# Side-chain changes in a minibinder against an HD domain-containing protein

Target, an HD domain-containing protein from an Actinomycetota bacterium (possibly a single domain of it): MSKISHLAKRFVLSLVPAQVQEIERQWVHSVLTPSEFDLWNKMMAQDRRHSVLVGRRFVKYRPSSNSSEIAGALLHDVGKSAARLGTLARVIATLVGSRTNRFRQYHDHEAIGAAMLRSIGSDEITIVMVEGSCVGELKNALNRADDI

Starting binder, 92 residues: SDAYLIELFGFVRDVYNSAQNPTPESRREFYRQYRAKRRLFRRIRSPRLRRDILRFLRRLKDIFEAYAAAGGASPLEVQLALLDAVDEVFGD

Predicted complex (target, then binder):
Amino acid sequence: MSKISHLAKRFVLSLVPAQVQEIERQWVHSVLTPSEFDLWNKMMAQDRRHSVLVGRRFVKYRPSSNSSEIAGALLHDVGKSAARLGTLARVIATLVGSRTNRFRQYHDHEAIGAAMLRSIGSDEITIVMVEGSCVGELKNALNRADDI
Amino acid sequence: SDAYLIELFGFVRDVYNSAQNPTPESRREFYRQYRAKRRLFRRIRSPRLRRDILRFLRRLKDIFEAYAAAGGASPLEVQLALLDAVDEVFGD
């Protein structure tokens, strides 16, 4: 990524109001299962807006994507929100995630997100995308969509 | 060199705001600023940088015109269009 591309993206992202608009929220609702949508709504407003940007870019880069794949893009950062999802979820996230190591905590959010989605019965492709273990075109599209 | 980025990003911010709720006034202001920025950026000495910035300026015009024709756009729609324009012009 060129220096001007990076600066321009950061500037465009800095223009954001915090709120996801109702029409985009309806789209997210149409993609996610009811339980997945509940998790998404508990994310911070900034993280919900980021997830919608990633989801829309993912569909652009992979037009053949299905709802489970788009859900993986929308929820890829859900593990970062574990502390806000309730006392039991916070305890589980603490026990699963690194307790003292910034590098481990960074990588652990993917494992936490995958565990959260398994607990609500998400499709395996959604879980694999959030876990970071998908490969090929799926991984490439997700990485490109999240390169913002 | 970096002074052009301040002018460019200021115009990106203007497009972001005006494309959301276009009015006859904001349309007139957009074209005045677009022509002024085009004149300014034609003075960039690096041929590659000049070409890329003028291509980006044209993409900003396309975004504004599309949403002005549509009667406006959400903040997210304009932001997505702007990110796409950055990728198209300055991307790898």
């Amino acid at each position: 990524m060129s220096k001007i591309s990076h600066l321009a993206k950061r500037f465009v992202l800095s223009l954001v109001p915090a709120q996801v608009q109702e029409i985009e929220r309806q789209w997210v609702h149409s993609v996610l299962t009811p339980s997945e949508f509940d998790l998404w709504n508990k994310m911070m407003a900034q993280d919900r807006r980021h997830s919608v940007l990633v989801g829309r870019r993912f569909v652009k880069y992979r037009p053949s994507s299905n709802s489970s794949e788009i859900a993986g893009a929308l929820l890829h950062d859900v593990g970062k929100s574990a502390a806000r999802l309730g006392t039991l979820a916070r305890v589980i996230a603490t026990l699963v995630g690194s307790r003292t190591n910034r590098f481990r905590q960074y990588h652990d959010h993917e494992a936490i997100g995958a565990a959260m989605l398994r607990s609500i019965g998400s499709d395996e492709i959604t879980i694999v995308m959030v876990e970071g273990s998908c490969v090929g075109e799926l991984k490439n599209a997700l990485n490109r969509a999240d390169d913002i | 060199s970096d002074a052009y980025l301040i002018e460019l990003f200021g115009f990106v911010r203007d497009v972001y705001n005006s494309a959301q709720n276009p009015t006859p006034e904001s349309r007139r202001e957009f074209y005045r600023q677009y022509r002024a920025k085009r004149r300014l950026f034609r003075r960039i000495r690096s041929p590659r940088l000049r070409r890329d910035i003028l291509r980006f300026l044209r993409r900003l015009k396309d975004i504004f015109e599309a949403y002005a024709a549509a009667g406006g756009a959400s903040p997210l729609e304009v932001q997505l269009a702007l990110l796409d324009a950055v990728d198209e012009v300055f991307g790898d």

The site centred on a helix near the target's N terminus, whose I4, L7, A8, F11, V12 and L15 offered a largely nonpolar surface. Beside it lay a loop carrying target V16, P17 and Q21, the acidic target E24, and a basic patch that included target K9, R56, R57 and K60.

Binder helix 1 gathered around target F11 and L15. Binder helix 4 spanned the site, from P75 at the target loop, through D84 and D87 at the basic patch, to F90 near the target's N terminus.

All structures and effects on binding were computed rather than measured, and may be mistaken. In each round, a script changed the working design, meaning the best design so far, and the variant was compared with it.

## Around the target's N-terminal helix

Round 1 made the change V86->I in binder helix 4, where valine rested against target S5, A8 and K9. The change was predicted to be harmless, and the working design stayed as it was. Isoleucine met the same residues, suggesting that there was room for an extra methyl group but little use for it.

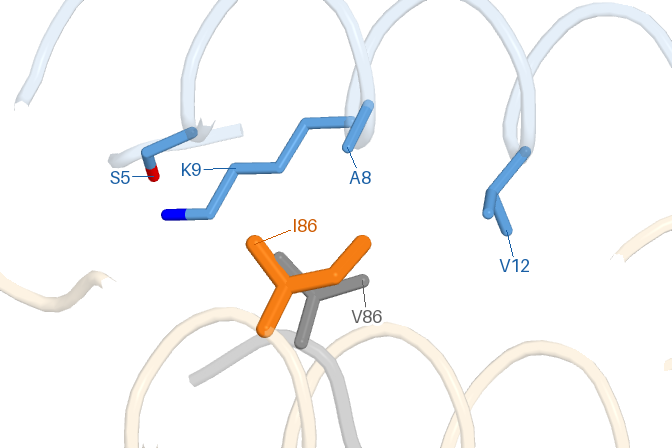
V86->I beside target S5, A8, K9 and V12, with the old side chain gray, the new one orange and target residues blue. Dashes in these pictures mark polar contacts in a single prediction; the text goes by what most predictions agree on, which may be fewer bonds.

Round 2 introduced L49->R in binder helix 3, at a leucine that only grazed target I4. Predicted affinity was about the same, and leucine was retained. Arginine lay more fully against target I4, but this contact was probably too peripheral to matter.

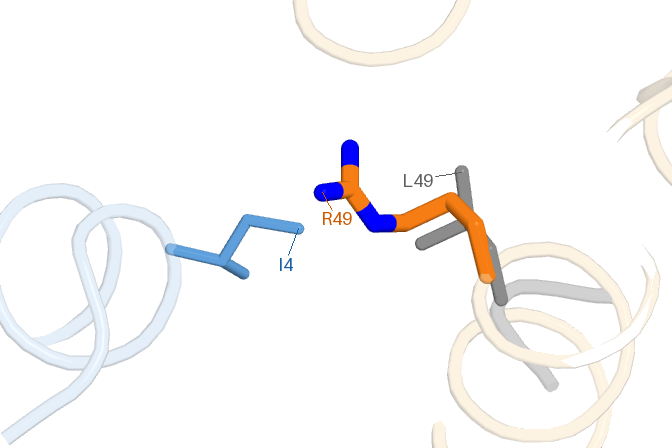
L49->R next to target I4.

In round 3, F9->V shrank a binder helix 1 residue that covered target L7, A8 and F11. It was expected neither to help nor to hurt, and was not adopted. Valine reached only target F11, so the ring's wider coverage appeared dispensable.

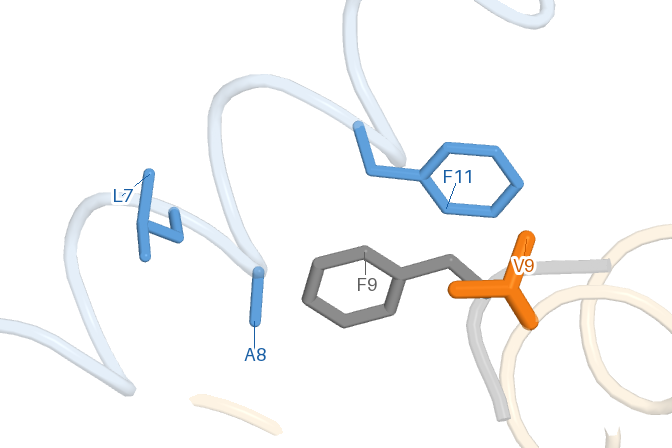
F9->V with target L7, A8 and F11.

Round 4 tested R13->W, replacing a binder arginine that lay along target F11 and L15. Predicted affinity was lower, and the variant was dropped. Tryptophan touched target L15 but not F11. Elsewhere, binder L83 gained target L13, while binder V86 lost target S5 and binder D87 lost its hydrogen bond to target Y61. The bulky indole may have shifted how the whole binder sat.

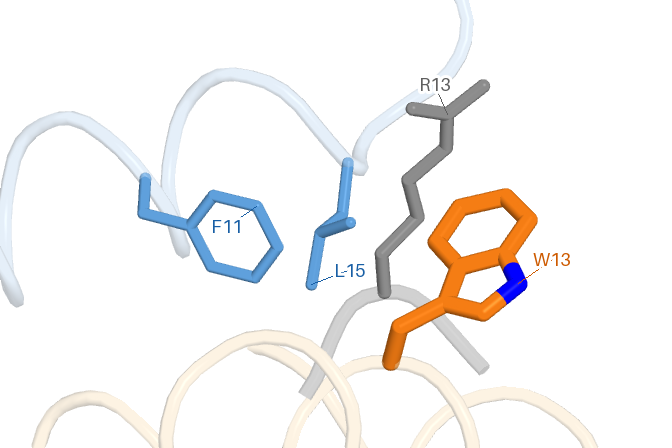
R13->W with target F11 and L15.

Round 5 removed that same side chain from target F11 and L15 with R13->G. The variant was level with the working design by the score, and arginine stayed. Glycine scarcely reached either residue. Taken with round 4, this suggested that the position tolerated lost contact better than rigid bulk.

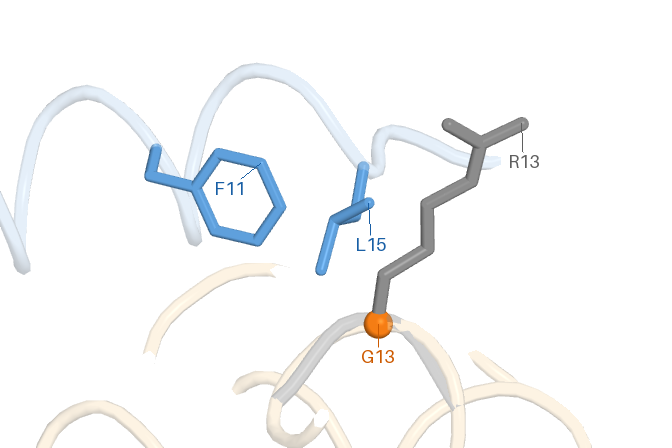
R13->G with target F11 and L15.

Round 6 combined F9->Y/D87->K. Binder F9 had contacted target L7, A8 and F11, while binder D87 had formed salt bridges with target K9 and R57 and a hydrogen bond with target Y61. The pair was predicted to be very harmful and was discarded. The variant could not be placed reliably on the target. A likely cause was a positive lysine facing positive partners, although this round alone could not separate the two changes.

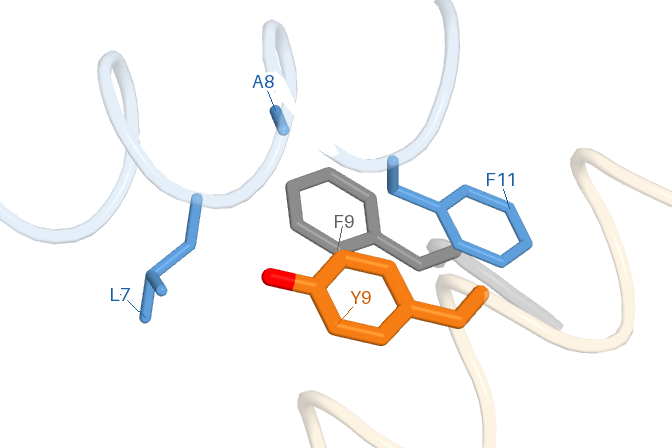
F9->Y near target L7, A8 and F11.

In round 7, F90->T replaced a binder residue that leaned on target I4 and S5 and hydrogen-bonded through its backbone to target S2. Predicted affinity hardly moved, so phenylalanine remained. Threonine kept only target S5, while binder D52 came against target M1, perhaps offsetting the loss.

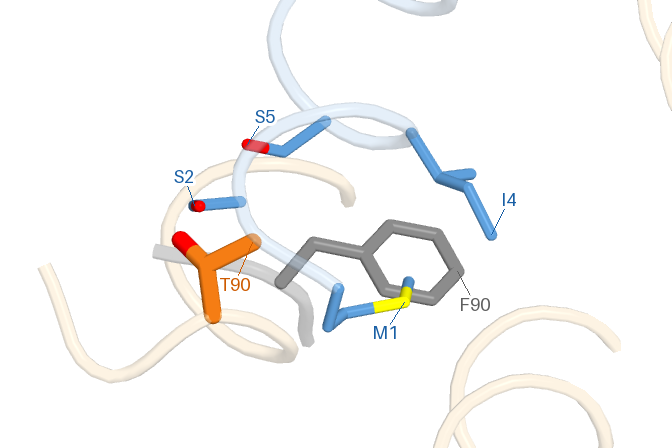
F90->T beside target M1, S2, I4 and S5.

Round 8 paired Y31->R/D92->N. Binder Y31, in helix 2, had no persistent contact with the target, and the binder's terminal D92 merely brushed target M1. The changes were predicted to be harmless but were not kept. Neither new residue engaged the target steadily. Binder D87 lost its hydrogen bond to target Y61, which therefore seemed to count for little.

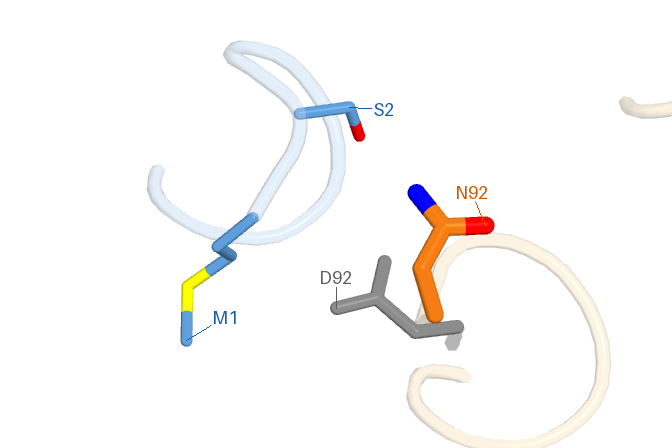
D92->N near target M1 and S2.

## The target's loop and charged flank

Round 9 applied F9->Y/E77->Q, altering the binder ring on target L7, A8 and F11 and a binder glutamate close to the like-charged target E24. The variant was neither superior nor inferior by the score and was set aside. Tyrosine retained target A8 and F11, and glutamine had no lasting contact. The tolerance of tyrosine here pointed to D87->K as the main liability in round 6.

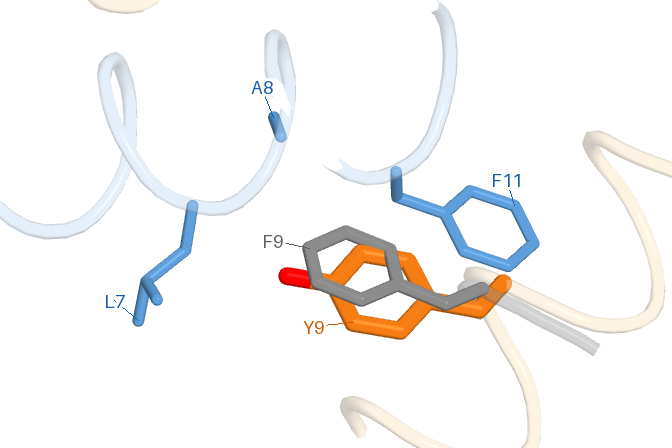
F9->Y shown against target L7, A8 and F11.

Round 10 shortened the binder glutamate near target E24 with E77->D. This change was predicted to be helpful and entered the working design. Aspartate made no stable contact with the target, so the shorter chain may have eased repulsion by holding its charge farther away. That explanation was incomplete, because neutral glutamine had brought no gain, albeit in the company of F9->Y.

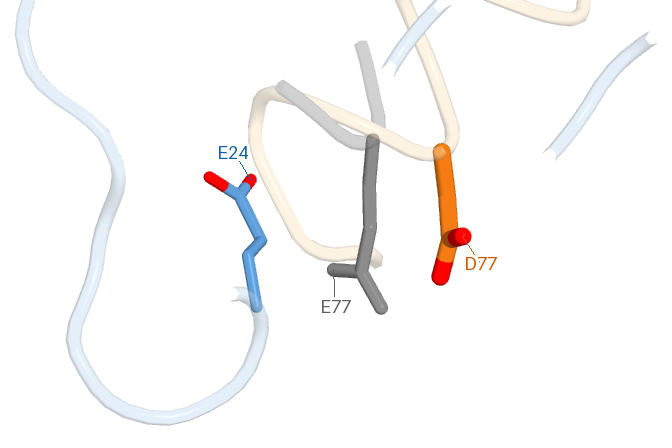
E77->D and target E24.

Round 11 brought Y16->F/Q79->T. In the working design, binder Y16 lay on target L15 and V16. Binder Q79 touched target V16 and L53 and hydrogen-bonded to target R49 and the backbone of target V12. Predicted affinity was much higher, and both changes were carried forward.

Phenylalanine now contacted only target L15, and threonine only target V16, so the contacts did not explain the gain. Smaller, less polar side chains may have been cheaper to bury against this nonpolar stretch, but neither change was tested alone.

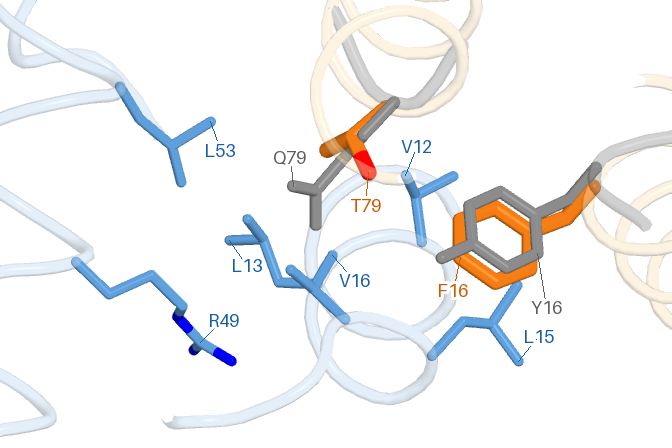
Y16->F/Q79->T among target V12, L13, L15, V16, R49 and L53.

Round 12 tried Y4->E/D84->E. Binder Y4 made glancing contact with target I4, and binder D84 sat against target K60 in a salt bridge. Together the changes were expected to hurt, and neither was retained. Binder E4 had no steady partner, while binder E84 still touched target K60 but without the salt bridge. The longer acid may have spoiled the geometry of the ion pair, though Y4->E could also have contributed.

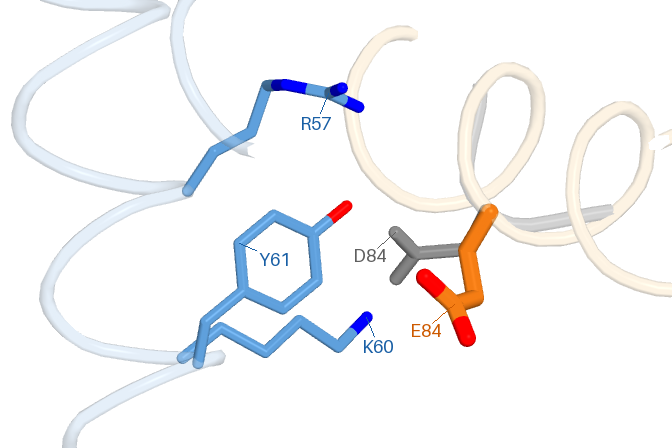
D84->E with target R57, K60 and Y61.

In round 13, L76->W enlarged a binder helix 4 residue that lay against target E24 and L53. The variant was far inferior by the score and was rejected. Tryptophan spread across target V16, V20, Q21, E24, R49, V52 and L53, but binder L80 lost target L53 and R57. The large ring probably won its contacts by displacing the next turn of the helix.

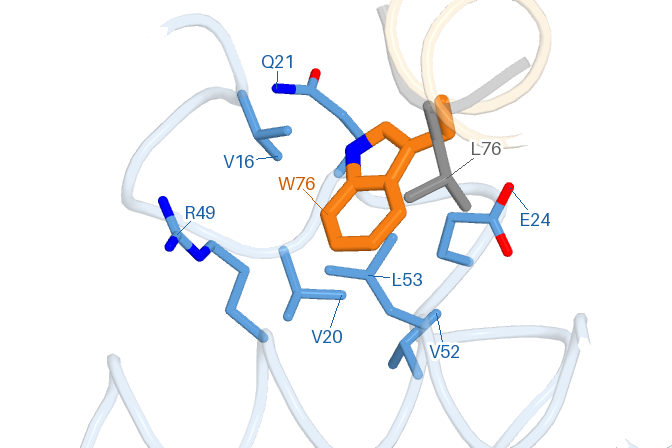
L76->W amid target V16, V20, Q21, E24, R49, V52 and L53.

## The nonpolar face and its rim

Round 14 made the change L5->I in binder helix 1, at a leucine just within reach of target L7. Predicted affinity was essentially unchanged, and leucine stayed. Isoleucine held no regular contact, as might be expected of a rim position that contributed little.

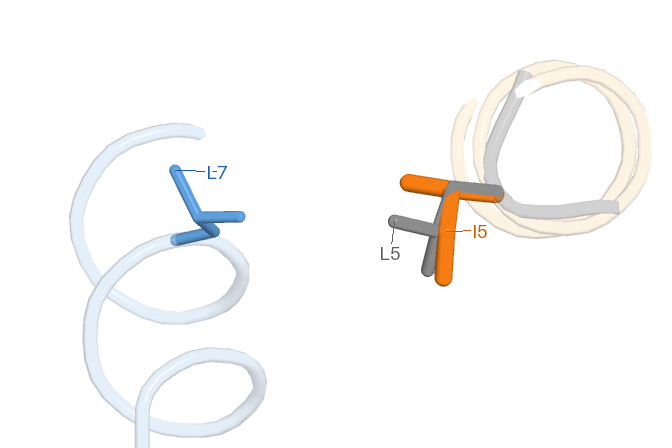
L5->I near target L7.

Round 15 returned to the binder leucine that skimmed target I4, this time with L49->I. The change was predicted to be harmless and was not taken up. Isoleucine did not engage the target consistently. Since neither more contact with arginine nor less with isoleucine had mattered, binder position 49 appeared permissive.

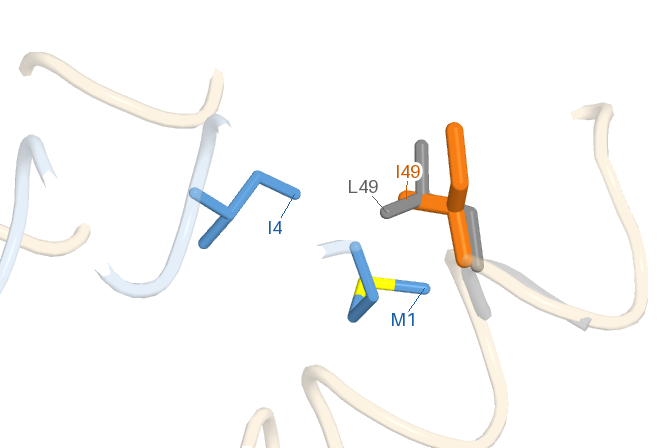
L49->I near target M1 and I4.

Round 16 combined F9->E/L83->G, replacing the binder ring on target L7, A8 and F11 and the binder leucine on target K9 and V12. Predicted affinity was far lower, and the working design stood. No trustworthy bound arrangement emerged. Glutamate would have put a charge on a nonpolar surface, while glycine would have removed packing and could have loosened helix 4. Either or both may have been responsible.

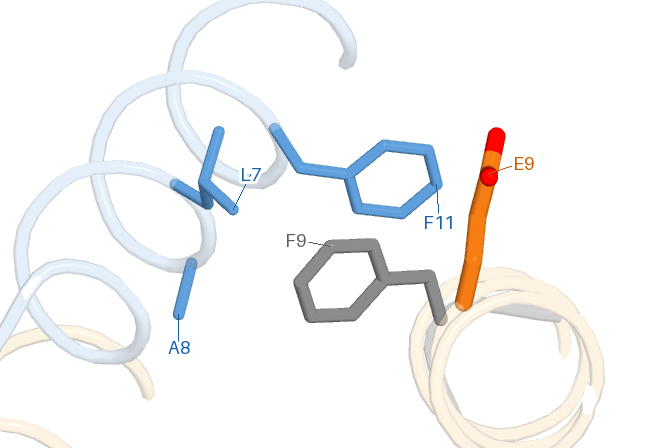
F9->E with target L7, A8 and F11, the variant overlaid on the earlier design's pose.

## Along binder helix 4

Round 17 placed an acid at the binder leucine touching target E24 and L53, through L76->E. The change was predicted to be harmful and was left behind. Glutamate contacted target Q21 and hydrogen-bonded to its backbone, and binder T79 gained target L53. However, the new carboxylate also lay against target E24, and repulsion between the two acids plausibly outweighed those additions.

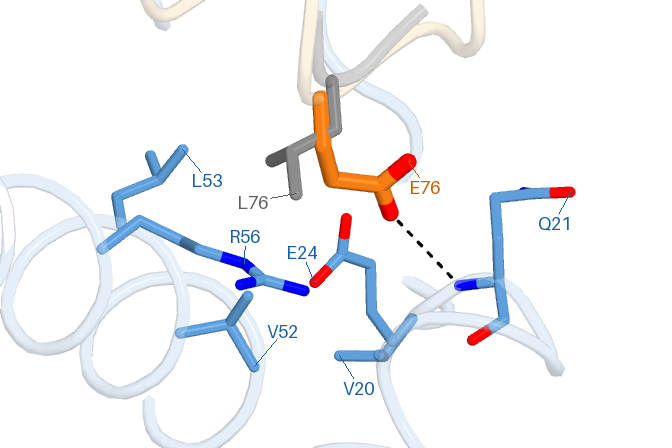
L76->E among target V20, Q21, E24, V52, L53 and R56.

Round 18 tested P75->I near the start of binder helix 4, where proline rested on target P17. The variant was superior by the score and became the working design. Isoleucine reached both target P17 and Q21. Binder L76 exchanged target L53 for V52 and binder T79 gained target L53, while binder L80 lost target L53 and binder D87 lost its hydrogen bond to target Y61. The branched nonpolar chain may have fitted the loop better, although the surrounding repacking could also have contributed.

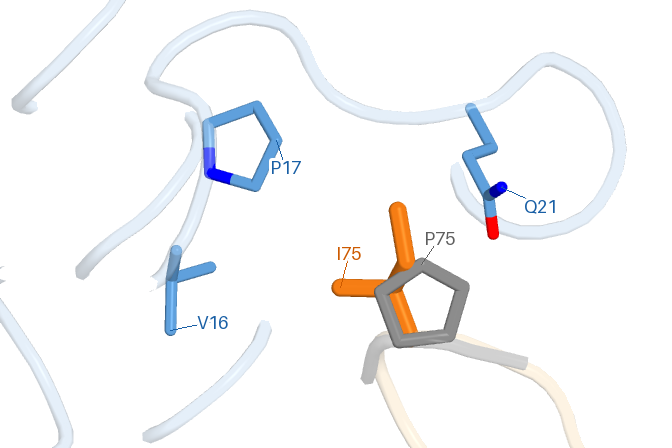
P75->I beside target V16, P17 and Q21.

In round 19, L83->Q put a polar amide in place of the binder leucine lying on target K9 and V12. It was expected to hurt severely, and leucine was kept. Glutamine hydrogen-bonded to target R57 but gave up the original packing. Binder T79 also lost target L53, binder D84 no longer packed against target K60, and binder D87 lost its salt bridge to target R57. Leucine thus appeared to be a hydrophobic anchor that helped position its charged neighbours.

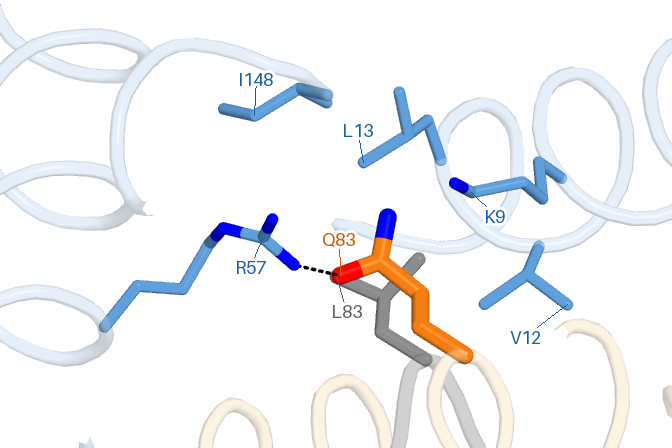
L83->Q with target K9, V12, L13, R57 and I148.

## The interface as a whole

The best design overall came from round 18 and carried Y16->F/P75->I/E77->D/Q79->T. Its predicted affinity was much higher than that of the starting binder, and its interface was modelled with confidence.

Final binder: SDAYLIELFGFVRDVFNSAQNPTPESRREFYRQYRAKRRLFRRIRSPRLRRDILRFLRRLKDIFEAYAAAGGASILDVTLALLDAVDEVFGD

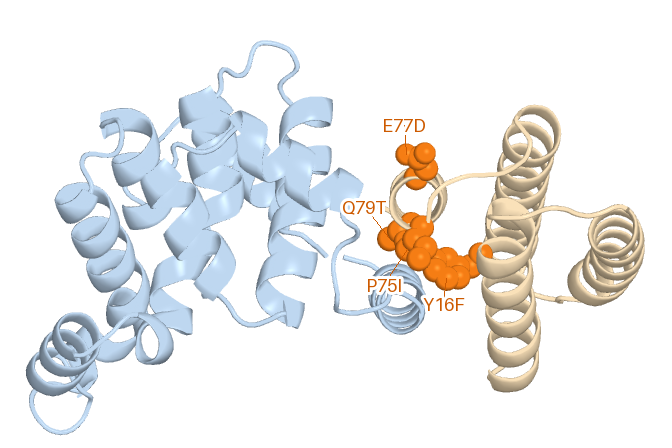
The final complex, with the target pale blue, the binder pale orange and side chains that differ from the start as orange spheres.

The predictions favored a binder that covered the target's N-terminal helix with nonpolar side chains and met its basic patch with acids. The clearest requirement was a hydrophobic residue, here leucine, at binder position 83, against target K9 and V12. Aspartates were favored at binder position 87, facing target K9 and R57, and at position 84, facing target K60, although that evidence came from paired changes. Near the target loop, the preferred binder residues were isoleucine at 75, leucine at 76 and aspartate at 77, with phenylalanine at 16 and threonine at 79 as a pair.

Binder positions 9, 13, 86 and 90 lined the interface but allowed some latitude, accepting valine, glycine, isoleucine and threonine respectively, while rim positions 5 and 49 mattered little. The predictions disfavored tryptophan at binder positions 13 and 76, an acid pressed against target E24, a polar replacement for binder L83 and, probably, a positive charge facing the basic patch. Overall, they favored side chains of moderate size and matching polarity over those that simply touched more of the target.